# An antibody on the surface of thioredoxin

The surface this antibody covered ran along two helices of a Streptomyces thioredoxin and across the neighbouring loops, mixing hydrophobic side chains, charged groups and exposed backbone.

The target: MALLTVTDVSFDTEVLHASGPVALLFWAEWAGAAKLVRAHLETVSDEYADRLTPAVLDIDQNPGTLPRYEETAIPVLMFFRDGAVAGKRVGAQSEGQIREFLDSLL

The starting antibody Fv: VH: EVQLVESGGGVVQPGGSLRLSCVASGFTFSDSYMNWVRQAPGKGLEWVAFVSKGGRSKYYAESVRGRFTISRDDSKNTVFLQMDSLRPEDTAIYYCAKGPDASYSSYGIDYFAHWGQGTLVTVSS VL: QSALTQPASVSGSPGQSITISCTGTTSNIAMGNPVSWYQQHPGKAPKAIIFDDSKRPSGISNRFSGSKFGNTASLTISGLQAEDEADYYCAAPDIYIPHLFGGGTKVTVL

A model of the two together, with the target as the first chain:
């Protein structure tokens, strides 16, 4: 499933004001652990296509969003619902860990 | 029984090319992430390349980025490593490795659950 | 490429317990990323013996145990046997490298 590309400019519209839940991964092209989580999210999100929007935000090109949530390291996977963070995972996550995270919040 | 069989290693001059193959059996290949890991003679293990399910994402160690290309053919249960512009420091045994099958386990973290026996690549004049 | 820090060698007598350390940084182990361990006999492929810090794959003896505290992971081999003589590598995801290995530890059984 294609991941929605979110930017600092589009974050409010595409994430905070989204009509449904958004699972947003903060990552970068140079970041090994974050790239693993991106691949896992791509796979797992196929199972959730009608229940949430899977998304990514590149922190190098979009440095303004992650600091709003007082995070400074990647990977960070955040679950947004109704304009608020409903859950967060920091660090490397397996497919199973991502499924558990999403299922607990849906 | 999971089996991974590497082939395509050999001796090549600097600047040359080789293509490694890893034929898989005993599991659903299309449901696995695949990796190449290498070990220079007398040295430790070094991750080289990763390909996601369906080939959606491909990642490389900085030491090989731009020179190596990982790919997969799910119809043949095979993962490949195309190695171009080879250097003497690329001399190593190259292992094909996969993670665990249990993608539904909350405890199933990516680790290299299964390894092939490796194929030797020697880059020398 | 950076590596997780392991002692170059550890030795013990048959029946004893030994512990191998794997020290990382805030970019990998201290960040909470999971640690795996691999055993490699001479001329053989590596074999996974610990994953997710402390879990054993099927078929791995309970003489092998793993733990993690802060930025250090540990592999303990209890009841040391001659067949345990091998190289041991830790690995973890790192902020820069998806699969970062330690430098390896040679275990000698005296």

All the structures and binding effects we will look at came from computation rather than measurement. H: and L: mark the antibody's heavy and light chains, and residues without a prefix belong to the target. Numbering is sequential along each chain. Each candidate was built on, and compared with, the best design so far, which we will call the template.

## The heavy CDR3 loop

We began with H:S103→E/H:I109→G versus the starting design, and the predicted advantage in binding went to the candidate. Position H:103 had no steady target contact before or after. H:I109 had packed on S94, which glycine only grazed, but H:S105 gained a backbone hydrogen bond with G96, and the backbone of H:Y107 gained one to S94. Removing a branched side chain may have let the loop settle against the target, though the two mutations were not separated. This became the template.

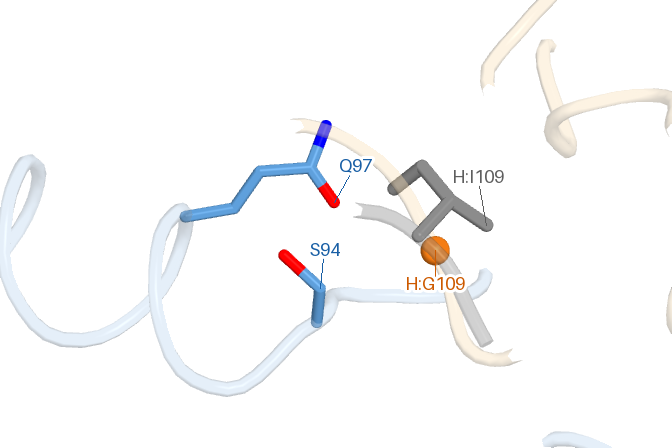
H:I109→G beside S94 and Q97, with the old side chain in gray, the new in orange and target residues in blue. Each close-up shows one of several predicted models, with close polar atoms joined by dashes; the discussion ignores those that don't recur across predictions.

## The hydrophobic patch and its rim

What was modelled next was H:Y59→F/L:I95→L, and it appeared to enhance binding. In heavy CDR2, tyrosine had packed on K35 and hydrogen-bonded to its backbone. Phenylalanine gave up that bond but packed on both K35 and L36. In light CDR3, leucine kept isoleucine's contact with W30 and backbone bond with G32, and also reached I74. Elsewhere, H:D110 gained a hydrogen bond to H40. Broader hydrophobic packing plausibly outweighed the lost bond, and both mutations were carried forward.

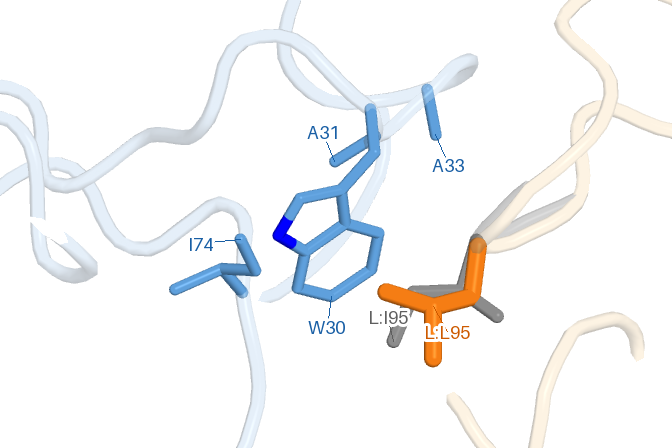
L:I95→L with W30, A31, A33 and I74.

With H:R56→N/L:P34→R, the binder was predicted to grip the target better. H:R56 had formed a salt bridge with D46 and a hydrogen bond to the backbone of E42, whereas asparagine merely brushed E42. In light CDR1, a proline that had hardly reached A92 became an arginine packed on Q97. That contact may have helped, but it does not readily explain a gain despite losing a salt bridge. The pair joined the template.

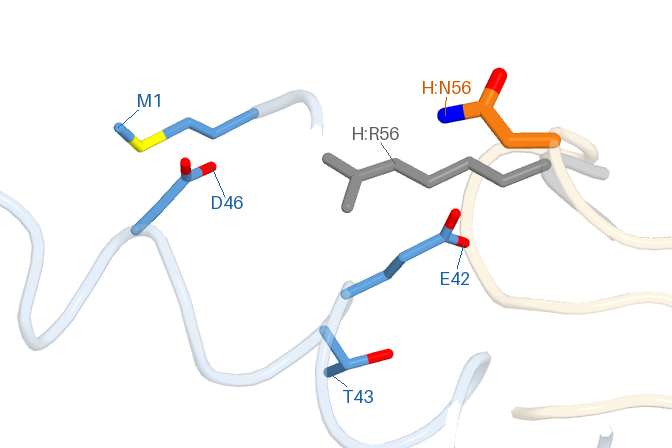
H:R56→N with M1, E42, T43 and D46.

## Around H40

Candidate H:D110→S/L:R34→F, set against the target, showed a large loss in predicted affinity. H:D110 had rested on H40, while serine made only glancing contacts there and with L36 and S94. Phenylalanine spread beyond Q97 onto A92, Q93 and S94, yet the hydrogen bonds from H:S57 to E42 and H:S105 to G96 disappeared. The wider packing apparently could not make up for the lost polar contacts, and the template stayed.

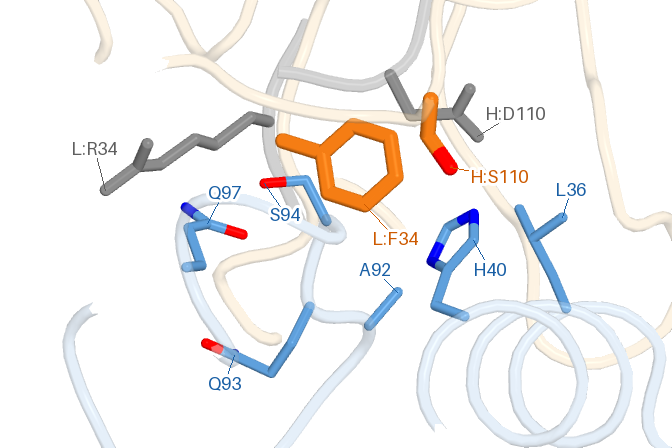
L:R34→F and H:D110→S among L36, H40, A92, Q93, S94 and Q97.

For H:Y33→H/H:F59→W versus the template, the computed advantage lay heavily with the template. H:Y33, in heavy CDR1, had packed on H40 and E95 and hydrogen-bonded to T43 and E95. Histidine, probably too short for that job, made neither bond and scarcely any contact. Tryptophan found only the partners phenylalanine already had, K35 and L36. Also lost were H:F50's packing on A39, H:S57's bond to E42 and H:S105's backbone bond to R99.

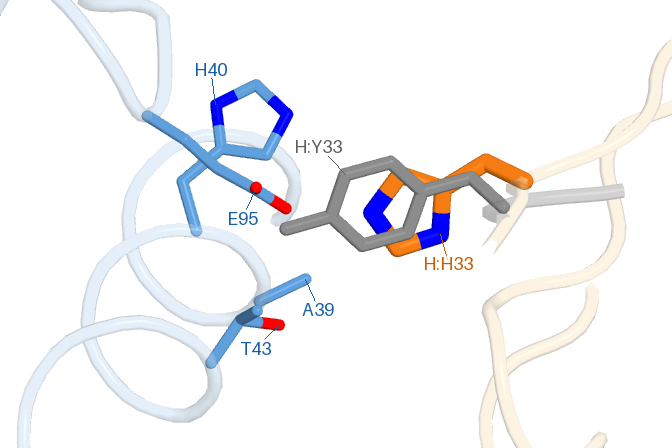
H:Y33→H with A39, H40, T43 and E95.

## From W30 along the helix

Modelling H:F50→I/L:L95→V suggested severely impaired binding. No reliable bound arrangement emerged, so we can only reason from the template. There, H:F50 covered L36 and A39, and L:L95 spanned W30 and I74. Both replacements were hydrophobic but smaller, and may have fallen short of those surfaces.

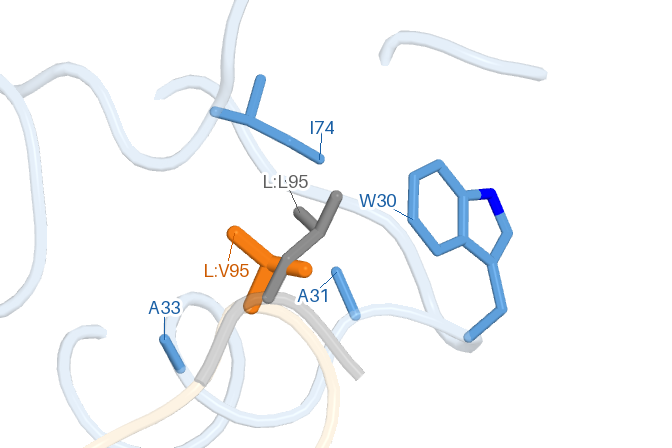
L:L95→V laid onto the template's pose, with W30, A31, A33 and I74.

With H:S52→W/H:F59→I, the modelled grip was far worse, and the complex could not be placed with confidence. H:S52 had sat at the edge of contact with A39, where tryptophan may have been too bulky. Isoleucine, meanwhile, removed the flat ring that had lain on K35 and L36.

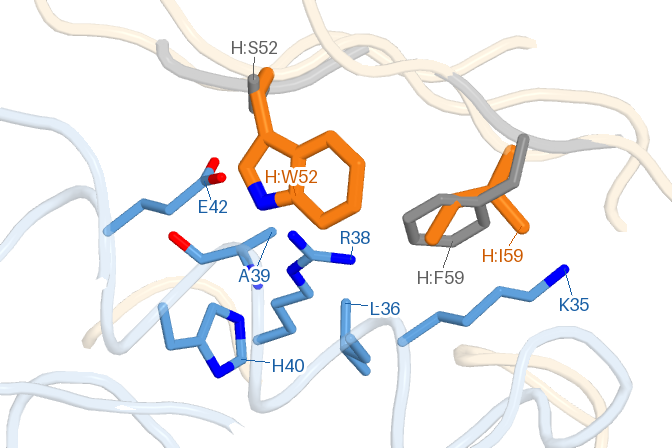
H:S52→W and H:F59→I laid onto the template's pose, with K35, L36, R38, A39, H40 and E42.

Candidate H:Y33→L/H:D110→H showed a steep drop in expected affinity. Histidine reached well beyond aspartate's contact with H40, packing also on L36, A92, Q93 and S94 and bonding to the backbone of the last two. H:S52 gained contacts with A39 and E42. But leucine packed only on A39, abandoning the tyrosine's whole network. The H:K53 salt bridge to E95 went too, along with H:F59's contact with L36 and H:S105's bond to R99. The new contacts seemingly mattered less than those they displaced.

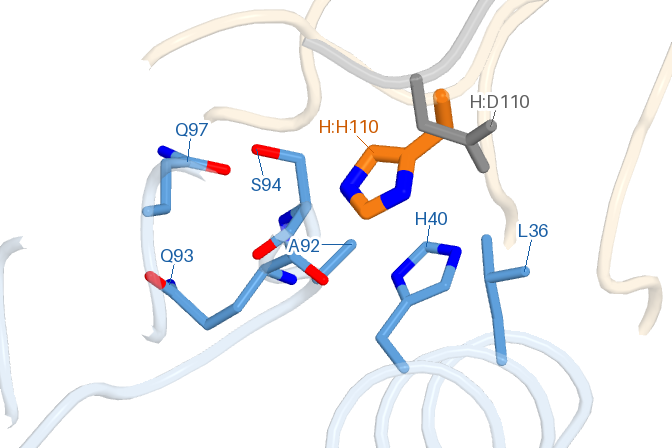
H:D110→H with L36, H40, A92, Q93, S94 and Q97.

For H:F50→W/L:L95→W versus the template, predicted binding strongly favored the template. H:W50 packed on L36 and A39, just as phenylalanine had. L:W95 kept W30 but traded I74 for A73 and lost the backbone bond with G32. Heavy CDR3 picked up contacts with R99 and D103, while H:Y33 lost its bonds to T43 and E95. The larger rings may have shifted the antibody on the target.

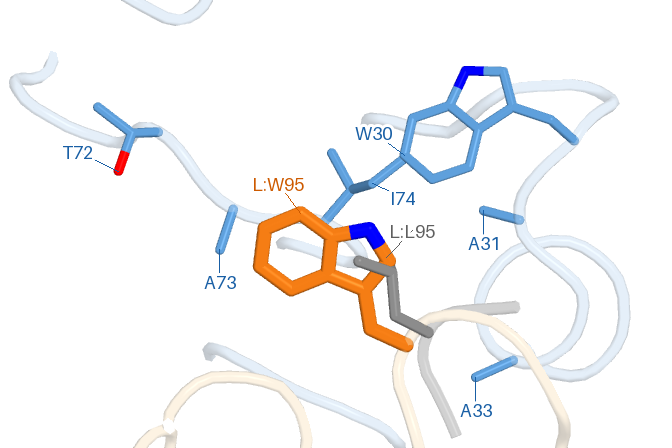
L:L95→W with W30, A31, A33, T72, A73 and I74.

## Heavy CDR2 and CDR3 on the two helices

We then modelled H:S52→L/H:S57→I, which appeared to weaken binding greatly and left the pose uncertain. Isoleucine had no hydroxyl to replace the H:S57 hydrogen bond, and would have offered a greasy side chain to the charged E42. Leucine added bulk beside A39, where there may have been little room.

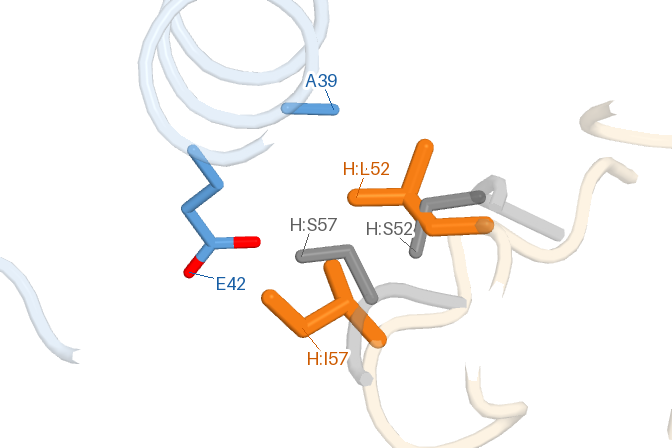
H:S57→I and H:S52→L laid onto the template's pose, with A39 and E42.

With H:S52→M/H:S105→Y, the binder was expected to hold the target much less well. Methionine packed on A39 and H40, which serine had not done. Tyrosine packed on R99, but the backbone bonds H:S105 had made to G96 and R99 were gone. L:R34 gained a salt bridge with E100 and L:P98 touched L36, while H:Y33 lost T43, H:F50 lost A39 and H:S57 lost E42. Added bulk perhaps pushed these close contacts apart.

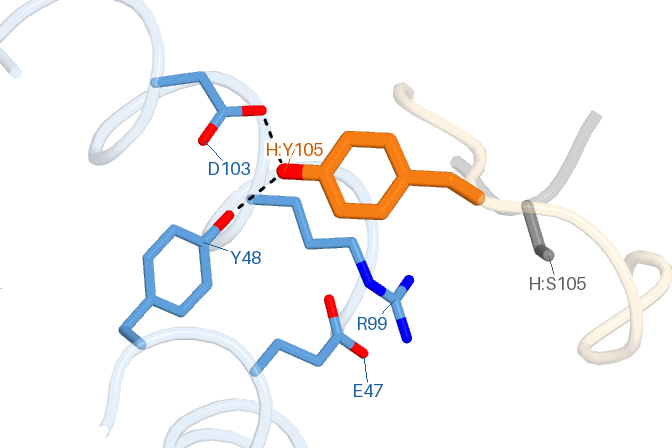
H:S105→Y with E47, Y48, R99 and D103, the old binder laid onto the new pose.

## The light chain loops and their heavy chain partners

Candidate H:Y107→S/L:D94→L suffered a large computed loss in affinity, with no dependable pose. H:Y107 had only skimmed G96, and L:D94 had bonded to A33 through its backbone, something leucine could in principle do as well. The contacts therefore do not explain this result, although either side chain may have supported its loop's shape.

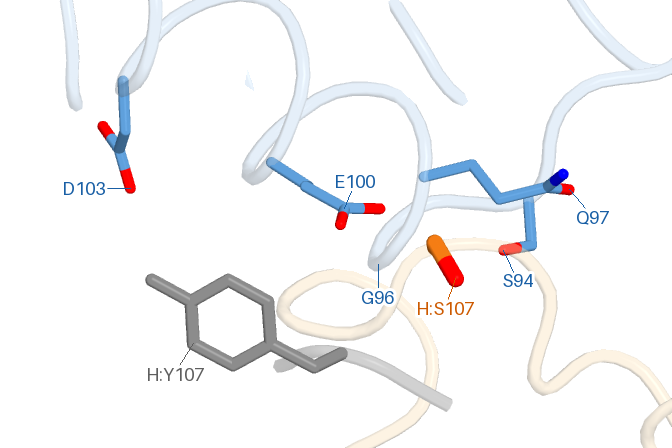
H:Y107→S laid onto the template's pose, with S94, G96, Q97, E100 and D103.

For H:K53→Q/L:R34→H versus the template, the prediction went to the template by a wide margin, and the candidate's placement was unresolved. H:K53 had packed on T43 and formed a salt bridge with E95, which neutral glutamine could not reproduce. Histidine shortened the side chain that had rested on Q97. Losing positive charge near the acidic E95 and E100 was a plausible cause.

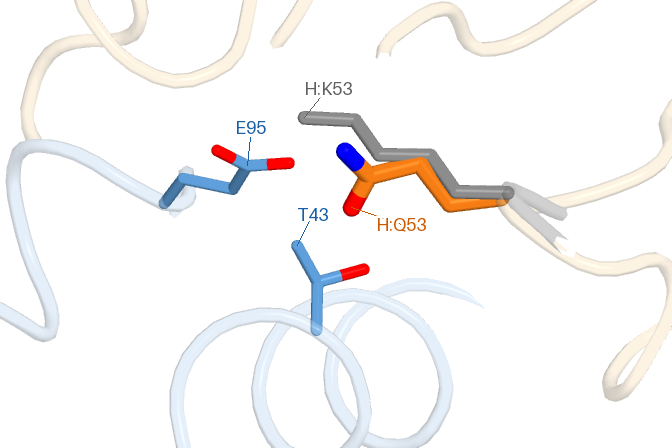
H:K53→Q laid onto the template's pose, with T43 and E95.

In the model of L:P93→K/L:Y96→F, binding appeared badly impaired, and no trustworthy complex was found. L:P93 had packed on L36 and A92, a poor setting for a long, charged lysine. L:Y96 had packed on W30 and made a backbone bond with G32. Phenylalanine could in principle preserve both, making the proline the likelier explanation, though it was not changed alone.

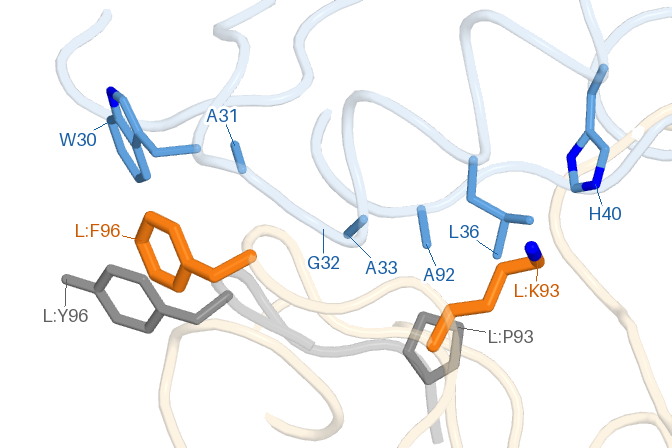
L:Y96→F and L:P93→K laid onto the template's pose, with W30, A31, G32, A33, L36, H40 and A92.

With L:N33→S/L:P98→G, the predicted grip was much weaker and the binding geometry was in doubt. L:N33 had packed on A92 and hydrogen-bonded to its backbone, which the shorter serine might not reach. Glycine removed the proline ring that had lain against G32, and probably loosened light CDR3.

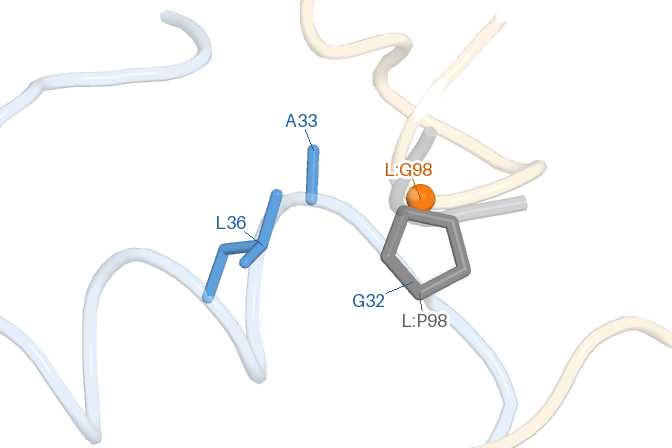
L:P98→G with G32, A33 and L36.

## What this target wants

The best design overall carried H:R56→N/H:Y59→F/H:S103→E/H:I109→G/L:P34→R/L:I95→L. It was predicted to bind far better than the starting antibody, with a confidently modelled interface.

Its sequence: VH: EVQLVESGGGVVQPGGSLRLSCVASGFTFSDSYMNWVRQAPGKGLEWVAFVSKGGNSKFYAESVRGRFTISRDDSKNTVFLQMDSLRPEDTAIYYCAKGPDAEYSSYGGDYFAHWGQGTLVTVSS VL: QSALTQPASVSGSPGQSITISCTGTTSNIAMGNRVSWYQQHPGKAPKAIIFDDSKRPSGISNRFSGSKFGNTASLTISGLQAEDEADYYCAAPDLYIPHLFGGGTKVTVL

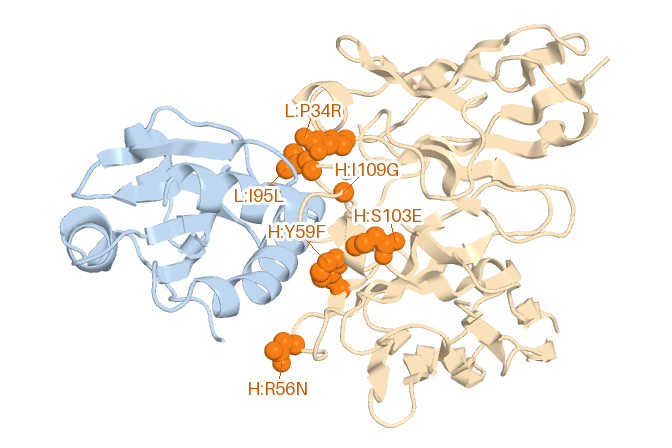
The whole final complex, with the target in pale blue, the binder in pale orange and side chains that differ from the start as orange spheres.

Because mutations came in pairs, the preferences at single positions remain inferences. On the hydrophobic surface, the predictions favored a close fit in size: phenylalanines at H:50 and H:59 over L36 and its neighbours, and leucine at L:95 across W30 and I74. Around T43, H40, E42 and E95, they favored polar groups of the right reach, namely H:Y33, H:K53, H:S57 and H:D110, with L:R34 beside Q97.

They also favored loops that could meet the target's backbone. In heavy CDR3, that went with a small H:S105 and glycine at H:109. In the light chain, L:N33 bonded to A92, while L:D94, L:L95 and L:Y96 bonded to A33 and G32, flanked by prolines at L:93 and L:98.

The predictions argued against bulk at H:52, against shrinking the hydrophobic anchors or enlarging them to tryptophan, and against any extra packing that came at the cost of the hydrogen bonds around T43, E42, E95 and G96.